The target is a YARHG domain-containing protein from Treponema, or possibly one domain of it.

Target sequence: MSSFPSFSIYPEFINYNFRQGLKVYSTDSNEWQFYYYDRIQQKYVQDENATSEELEQIHGSPDFFAEAGIDYTKLERPLLPADLEDFSKAALRIWRNAVYARHGRTFKSEDLQALFNEYAWYKPDNEYTDDKLTDIDRANIKLIQEFEQK

Starting minibinder: SLKEIRKELENIEIALIILIALLRREKRRGGSMSPEEIDMLIELTKKAIEIVKEEIKRVKEEEKKEQ

Every structure and every effect on binding described here is a computer prediction, not a measurement.

## Variant 1

Introducing I14V/I18V/A21L is predicted to lower binding sharply. In the starting design's first helix, Ile14 rests on the target's Ala90, Ala91 and Ile94, Ile18 on its Asp111 and Leu115, and Ala21 on its Phe65 and Ala114. The variant has no reliable placement on the target. The shorter valines may leave gaps while leucine crowds position 21, but these effects cannot be separated. The starting design remains the running best.

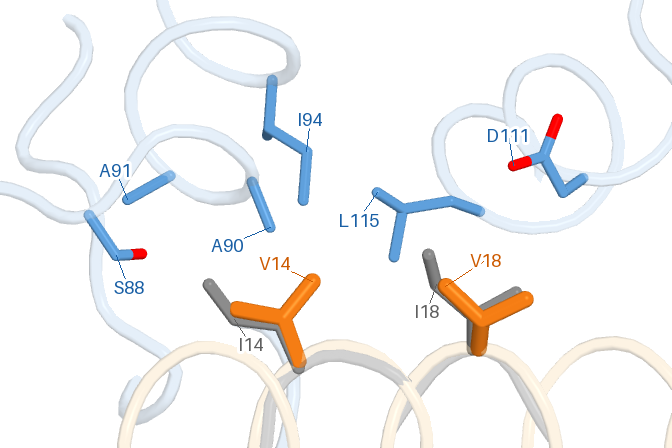
I14V and I18V overlaid on the earlier pose near Ala90, Ile94 and Leu115, with old side chains gray, new ones orange and target residues blue. Here and below, any dashes link polar atoms that lie close in one sampled model; some don't hold up in repeat predictions, and the text doesn't count them.

## Variant 2

The computed verdict on R6K/I20M/L44F is strongly detrimental. Binder Arg6 forms a salt bridge with the target's Asp86 and hydrogen-bonds to its backbone, while Ile20 lies against target Phe65. Leu44, in the binder's second helix, makes no lasting contact. No dependable complex emerges. Lysine keeps the charge but may not reproduce arginine's hydrogen bonding, though either other substitution could be responsible.

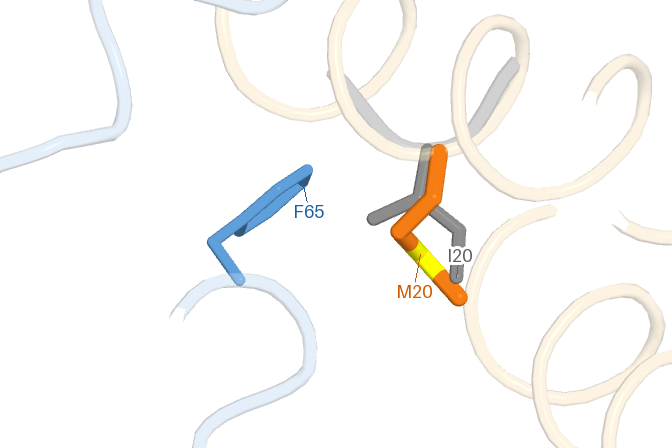
I20M overlaid on the earlier pose beside target Phe65.

## Variant 3

Under A21R/K46Q/K53R, the modelled interaction is heavily disfavoured. A long, charged side chain replaces the binder's Ala21 against target Phe65 and Ala114. On the second helix, Lys46 had leaned on target Phe64, while Lys53 had no stable partner. The binding position becomes uncertain, plausibly because arginine needs more room than the alanine site offers.

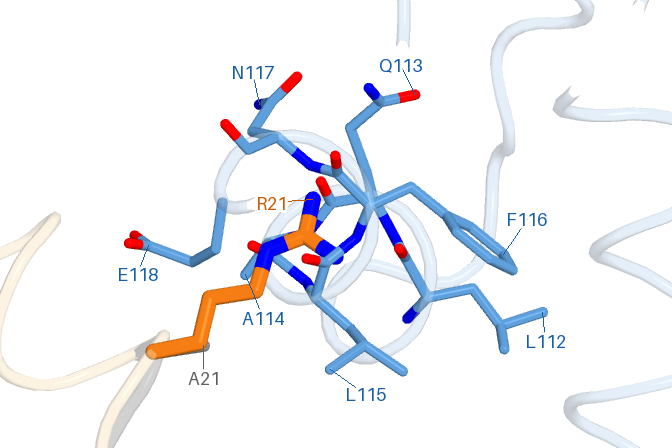
A21R overlaid on the earlier pose near target Ala114, Leu115 and Glu118.

## Variant 4

Introducing K7A/A21V/E36S is expected to weaken binding greatly, and the variant finds no convincing pose. Binder Lys7 had hydrogen-bonded to the backbone of target Glu85 and lain along the Asp86, Phe87 and Ser88 loop, which alanine is probably too short to cover. Valine adds branched bulk at position 21, and Glu36 had no consistent target contact. Either of the first two substitutions could account for the loss.

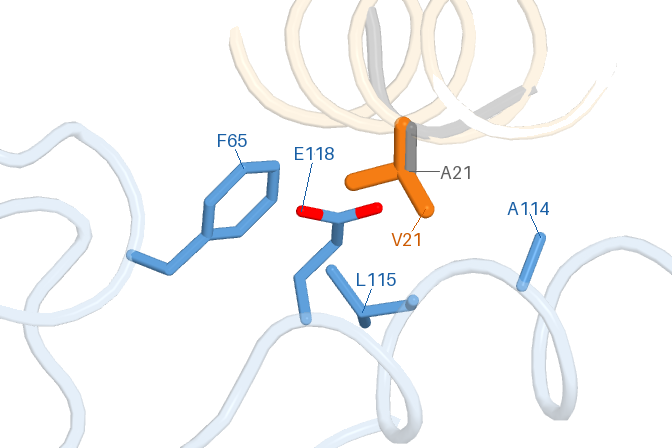
A21V overlaid on the earlier pose among target Phe65, Ala114, Leu115 and Glu118.

## Variant 5

K7M on its own is predicted to be beneficial. The binder gives up the lysine's hydrogen bond to target Glu85 and its contact with Phe87, while Met7 still sits against Asp86 and Ser88. The contacts alone do not explain the gain. One possibility is that methionine offers similar reach without the cost of partly burying a charge. This variant becomes the running best, and K7M is carried forward.

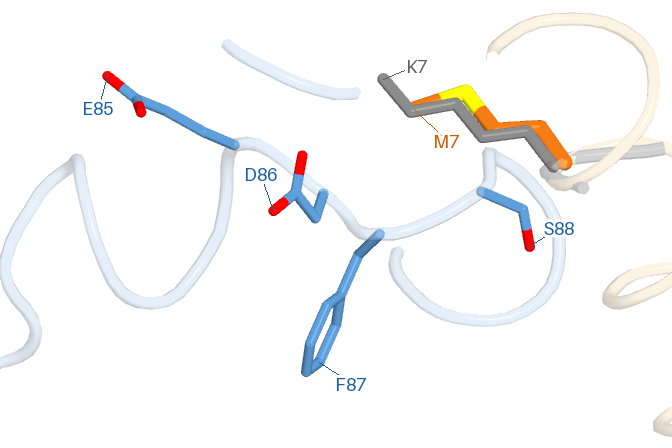
K7M beside target Glu85, Asp86, Phe87 and Ser88.

## Variant 6

Under R24Q, the predicted interaction is strongly disfavoured. Arg24, late in the binder's first helix, both lies against the target's Glu118 and forms a salt bridge with it. With the shorter, neutral glutamine, the binder no longer settles reliably on the target. Because this substitution stands alone, the loss belongs to position 24, and the charge pair is probably an anchor.

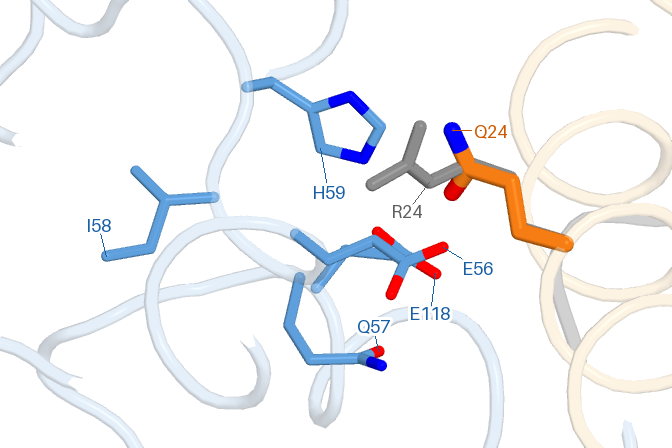
R24Q overlaid on the earlier pose near target Gln57, His59 and Glu118.

## Variant 7

Introducing R6E/I17W/I49M is predicted to reduce binding severely, leaving no trustworthy pose. In the running best, Arg6 pairs with target Asp86, Ile17 nestles against target Phe64, Phe65 and Ala68, and Ile49 also meets Phe64. Glutamate would face Asp86 with a like charge, and tryptophan may be too large for the aromatic patch. Neither explanation is tested separately.

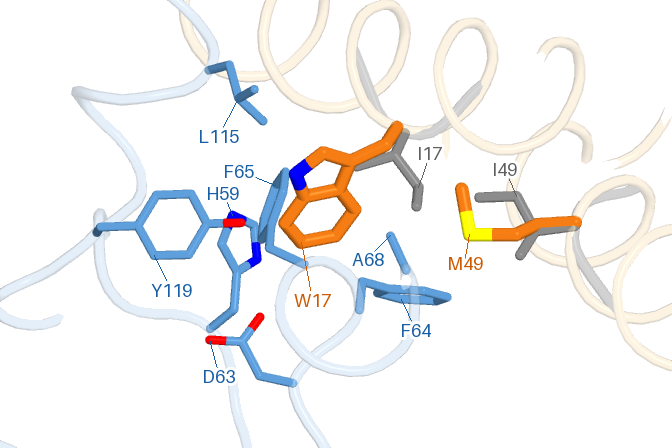
I17W and I49M overlaid on the earlier pose near target Phe64, Phe65 and Ala68.

## Variant 8

R6K/I49L/I56L comes out as highly detrimental in the prediction. All these substitutions are conservative, yet the complex is no longer well defined. They alter the binder's Arg6 link to target Asp86, its Ile49 contact with target Phe64, and Ile56, which has no regular partner on the target. R6K also features in variant 2, which casts suspicion on it, although the leucines could disturb how the binder's helices fit together.

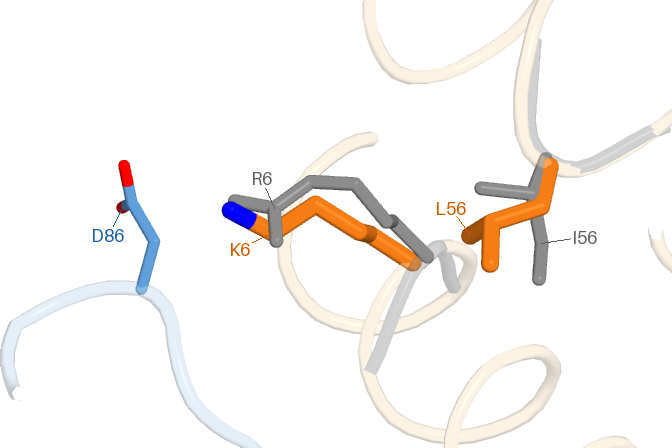
R6K and I56L overlaid on the earlier pose, with target Asp86.

## Variant 9

Under I18F/R25N/R28T, the computed interaction is much less favourable, and the binder's placement is unresolved. Ile18 had rested on the target's Asp111 and Leu115, while Arg25 and Arg28 formed salt bridges with its Glu110 and Glu118, respectively. Short, neutral side chains cannot replace those charge pairs on this acidic helix. The phenylalanine ring may also fit poorly.

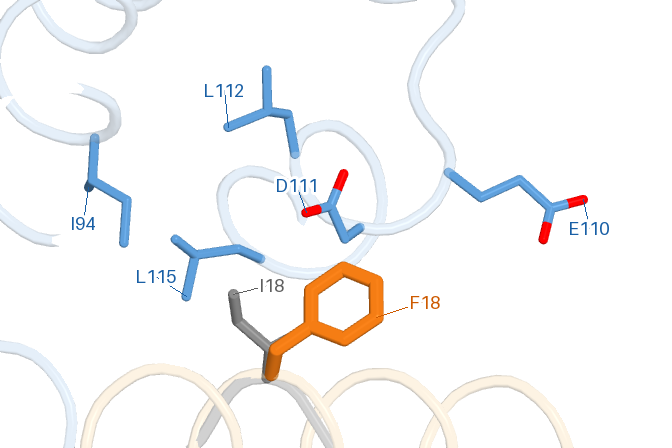
I18F overlaid on the earlier pose near target Ile94, Asp111 and Leu115.

## Variant 10

Introducing K3Y is predicted to leave binding about the same. Lys3, near the binder's N-terminus, forms a salt bridge with target Asp86, whereas tyrosine only grazes Glu85 and Asp86. Binder Met7 also loses touch with Asp86, and Lys46 with target Phe64. The Lys3 bridge therefore looks dispensable, perhaps because Arg6 already engages the same aspartate. The running best keeps its lysine.

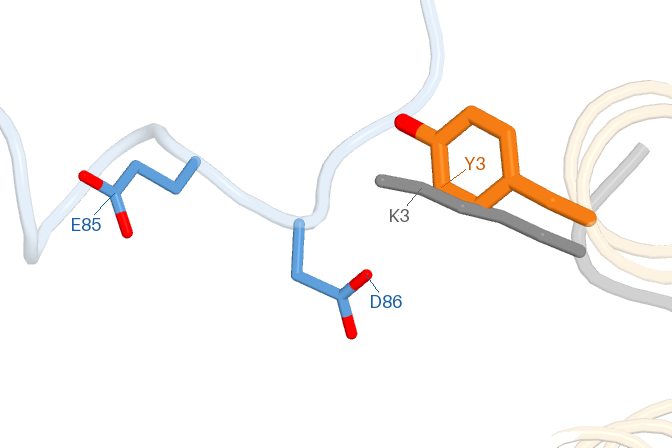
K3Y beside target Glu85 and Asp86.

## Variant 11

The modelled verdict on R25V is detrimental. Binder Arg25 pairs with target Glu110, but valine merely brushes Glu110 and Ala114. The binder's Arg29 takes over the salt bridge and its Leu22 gains contact with Glu110, while Arg28 loses its bridge to target Glu118. This rearrangement appears to compensate only in part, so the substitution is not kept.

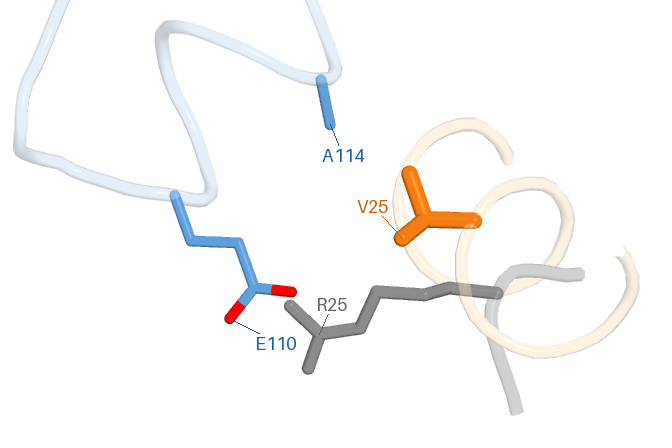
R25V beside target Glu110 and Ala114.

## Variant 12

Under A21K/R24T/E50I, interaction with the target is expected to be greatly disfavoured, and no credible pose is found. In the running best, Ala21 sits against target Phe65, Ala114 and Glu118, Arg24 pairs with Glu118, and Glu50 only skims target Phe64. Since variant 6 shows how sensitive position 24 is, R24T might suffice for the loss. Lysine at 21 evidently does not rescue it.

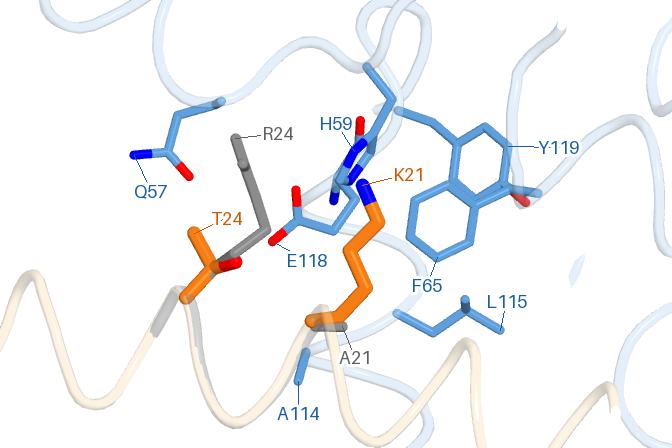
A21K and R24T overlaid on the earlier pose near target Phe65, Ala114 and Glu118.

## Variant 13

Introducing I20N/A21I/L22R is predicted to lower binding steeply. Binder Ile20 has no persistent target contact in the running best, but Ala21 and Leu22 both meet target Ala114. The variant cannot be placed with confidence. Every enlargement of Ala21 has accompanied a large loss, which suggests that the helices approach too closely there for a bigger side chain. Other substitutions are present each time, however.

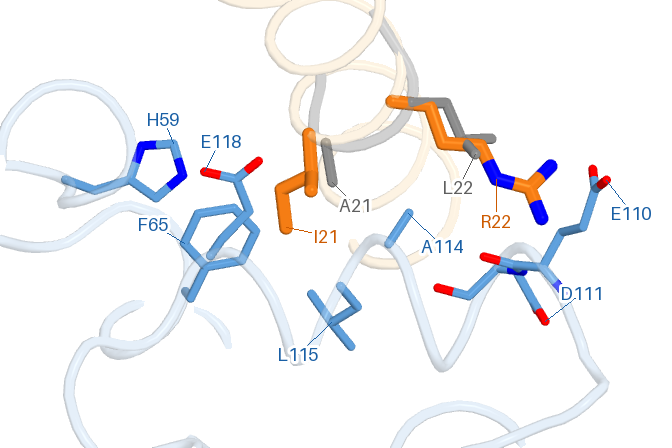
A21I and L22R overlaid on the earlier pose near target Phe65, Asp111 and Ala114.

## Variant 14

E10M/E13M/L22F is computed to be beneficial. Binder Glu10 had only marginal contact with target Asp86 and Ser88, and Glu13 with target Glu67. Now Met10 lies on Phe87 and Ser88, and Met13 on Glu67. Phe22 spreads across the target's Glu110, Asp111 and Ala114, where leucine reached only Ala114.

The pose shifts, bringing binder Met7 onto Phe87. Lys3 loses its bridge to Asp86, and Asn11 loses its packing and backbone hydrogen bond with target Ala90. The gain plausibly comes from removing negative charges near acidic target residues and covering more surface, but no substitution can be credited individually. All three join K7M in the new running best.

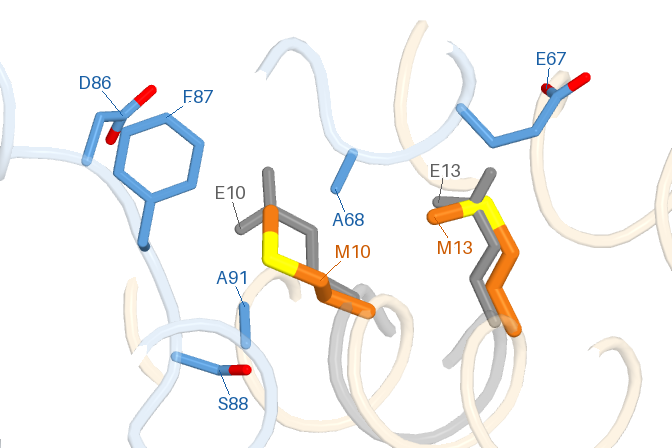
E10M and E13M near target Glu67, Asp86, Phe87 and Ser88.

## Variant 15

Under M13R/I17L/F22Y, the predicted interaction is disfavoured. Arg13 hydrogen-bonds to the backbone of target Glu67 and Ala68 and rests on Ala68, replacing methionine's packing against Glu67. Leu17 keeps the Phe64 contact but trades Glu67 for Phe65 and Ala68. Tyr22 retains phenylalanine's contacts and adds a hydrogen bond to the backbone of target Asp111.

Binder Lys53 also stops packing against Glu67. The reduced coverage of that residue may matter, and the new hydrogen bonds may not repay the cost of taking polar groups out of water. The running best is unchanged.

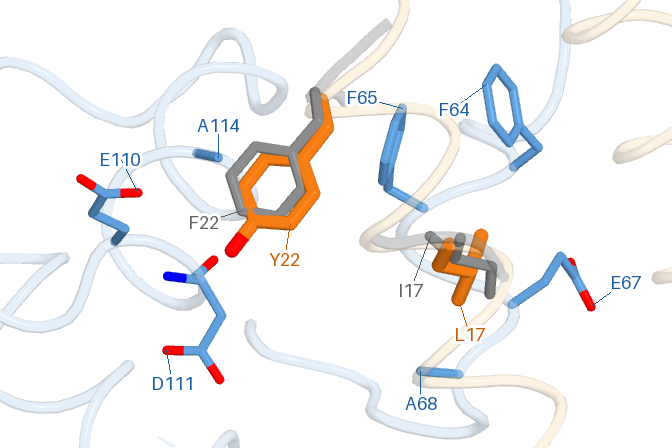
F22Y and I17L near target Phe64, Phe65, Glu110 and Asp111.

## Variant 16

Introducing R24Q/R25Q/S32K is expected to lower binding substantially. The binder's salt bridges from Arg24 to target Glu118 and from Arg25 to target Glu110 disappear, and the pose moves. Gln24 instead hydrogen-bonds to the backbone of target Gly60, and Gln25 scarcely reaches Ala114. Position 32, in the binder's loop, has no settled contact before or after. Together with variants 6 and 11, this points to the lost arginines as the likely cause.

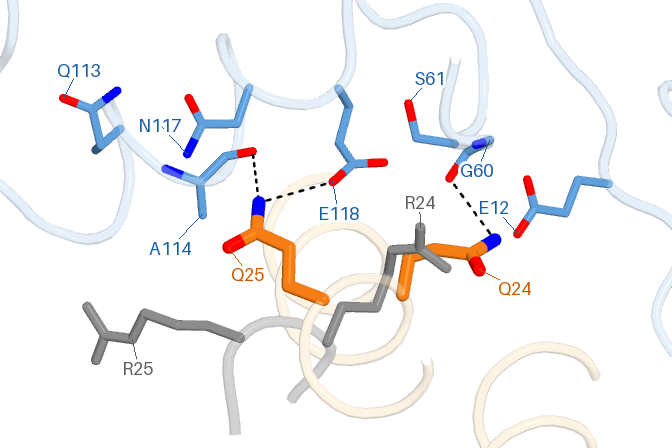
R24Q and R25Q near target Gly60, Ala114 and Glu118.

## What this target favours

The best design overall is variant 14, carrying K7M/E10M/E13M/L22F. It is predicted to bind far better than the starting design, with a confidently modelled interface.

Final minibinder: SLKEIRMELMNIMIALIILIAFLRREKRRGGSMSPEEIDMLIELTKKAIEIVKEEIKRVKEEEKKEQ

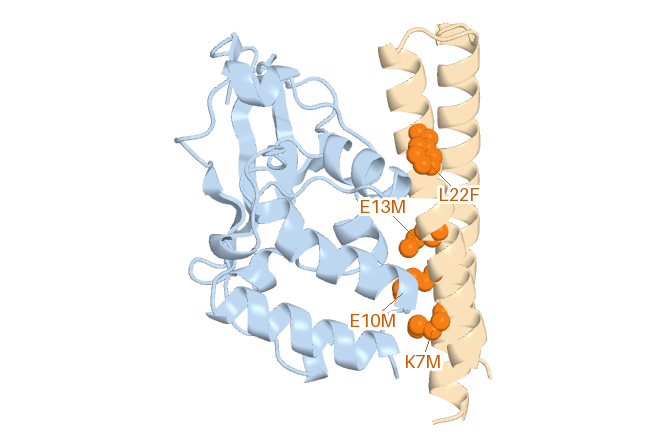
The final complex, with the target pale blue, the binder pale orange and side chains that differ from the start as orange spheres.

The predictions favour a first helix with a nonpolar face and positive charges toward both ends. The clearest requirement is binder Arg24 against target Glu118, followed by Arg25 against Glu110. Arg28 reinforces the Glu118 pairing, and Arg6 engages target Asp86, though neither is tested alone. The second helix contributes salt bridges from Lys53 to target Glu67 and from Lys60 to Asp86, while Lys3 appears optional.

Between the charged ends, the predictions favour methionine at binder position 7, on the target's Asp86 to Ser88 loop, with Asn11 hydrogen-bonding to Ser88 nearby. Met10 on that loop, Met13 on Glu67 and Phe22 over Glu110, Asp111 and Ala114 are supported as a group. The central isoleucines are best retained: Ile14 on target Phe64, Ala90 and Ala91, Ile17 on Phe64 and Glu67, and Ile18 on Asp111. Position 21, facing Ala114 and Glu118, seems to need a side chain as small as alanine.

The predictions argue against neutralising Arg24 or Arg25 and, less directly, against replacing Arg6, enlarging Ala21 or adding polar groups to the nonpolar face. Acidic binder residues close to the target's carboxylates also look unfavourable. Binder Glu50 still lies near target Glu67, and replacing it alone remains untested.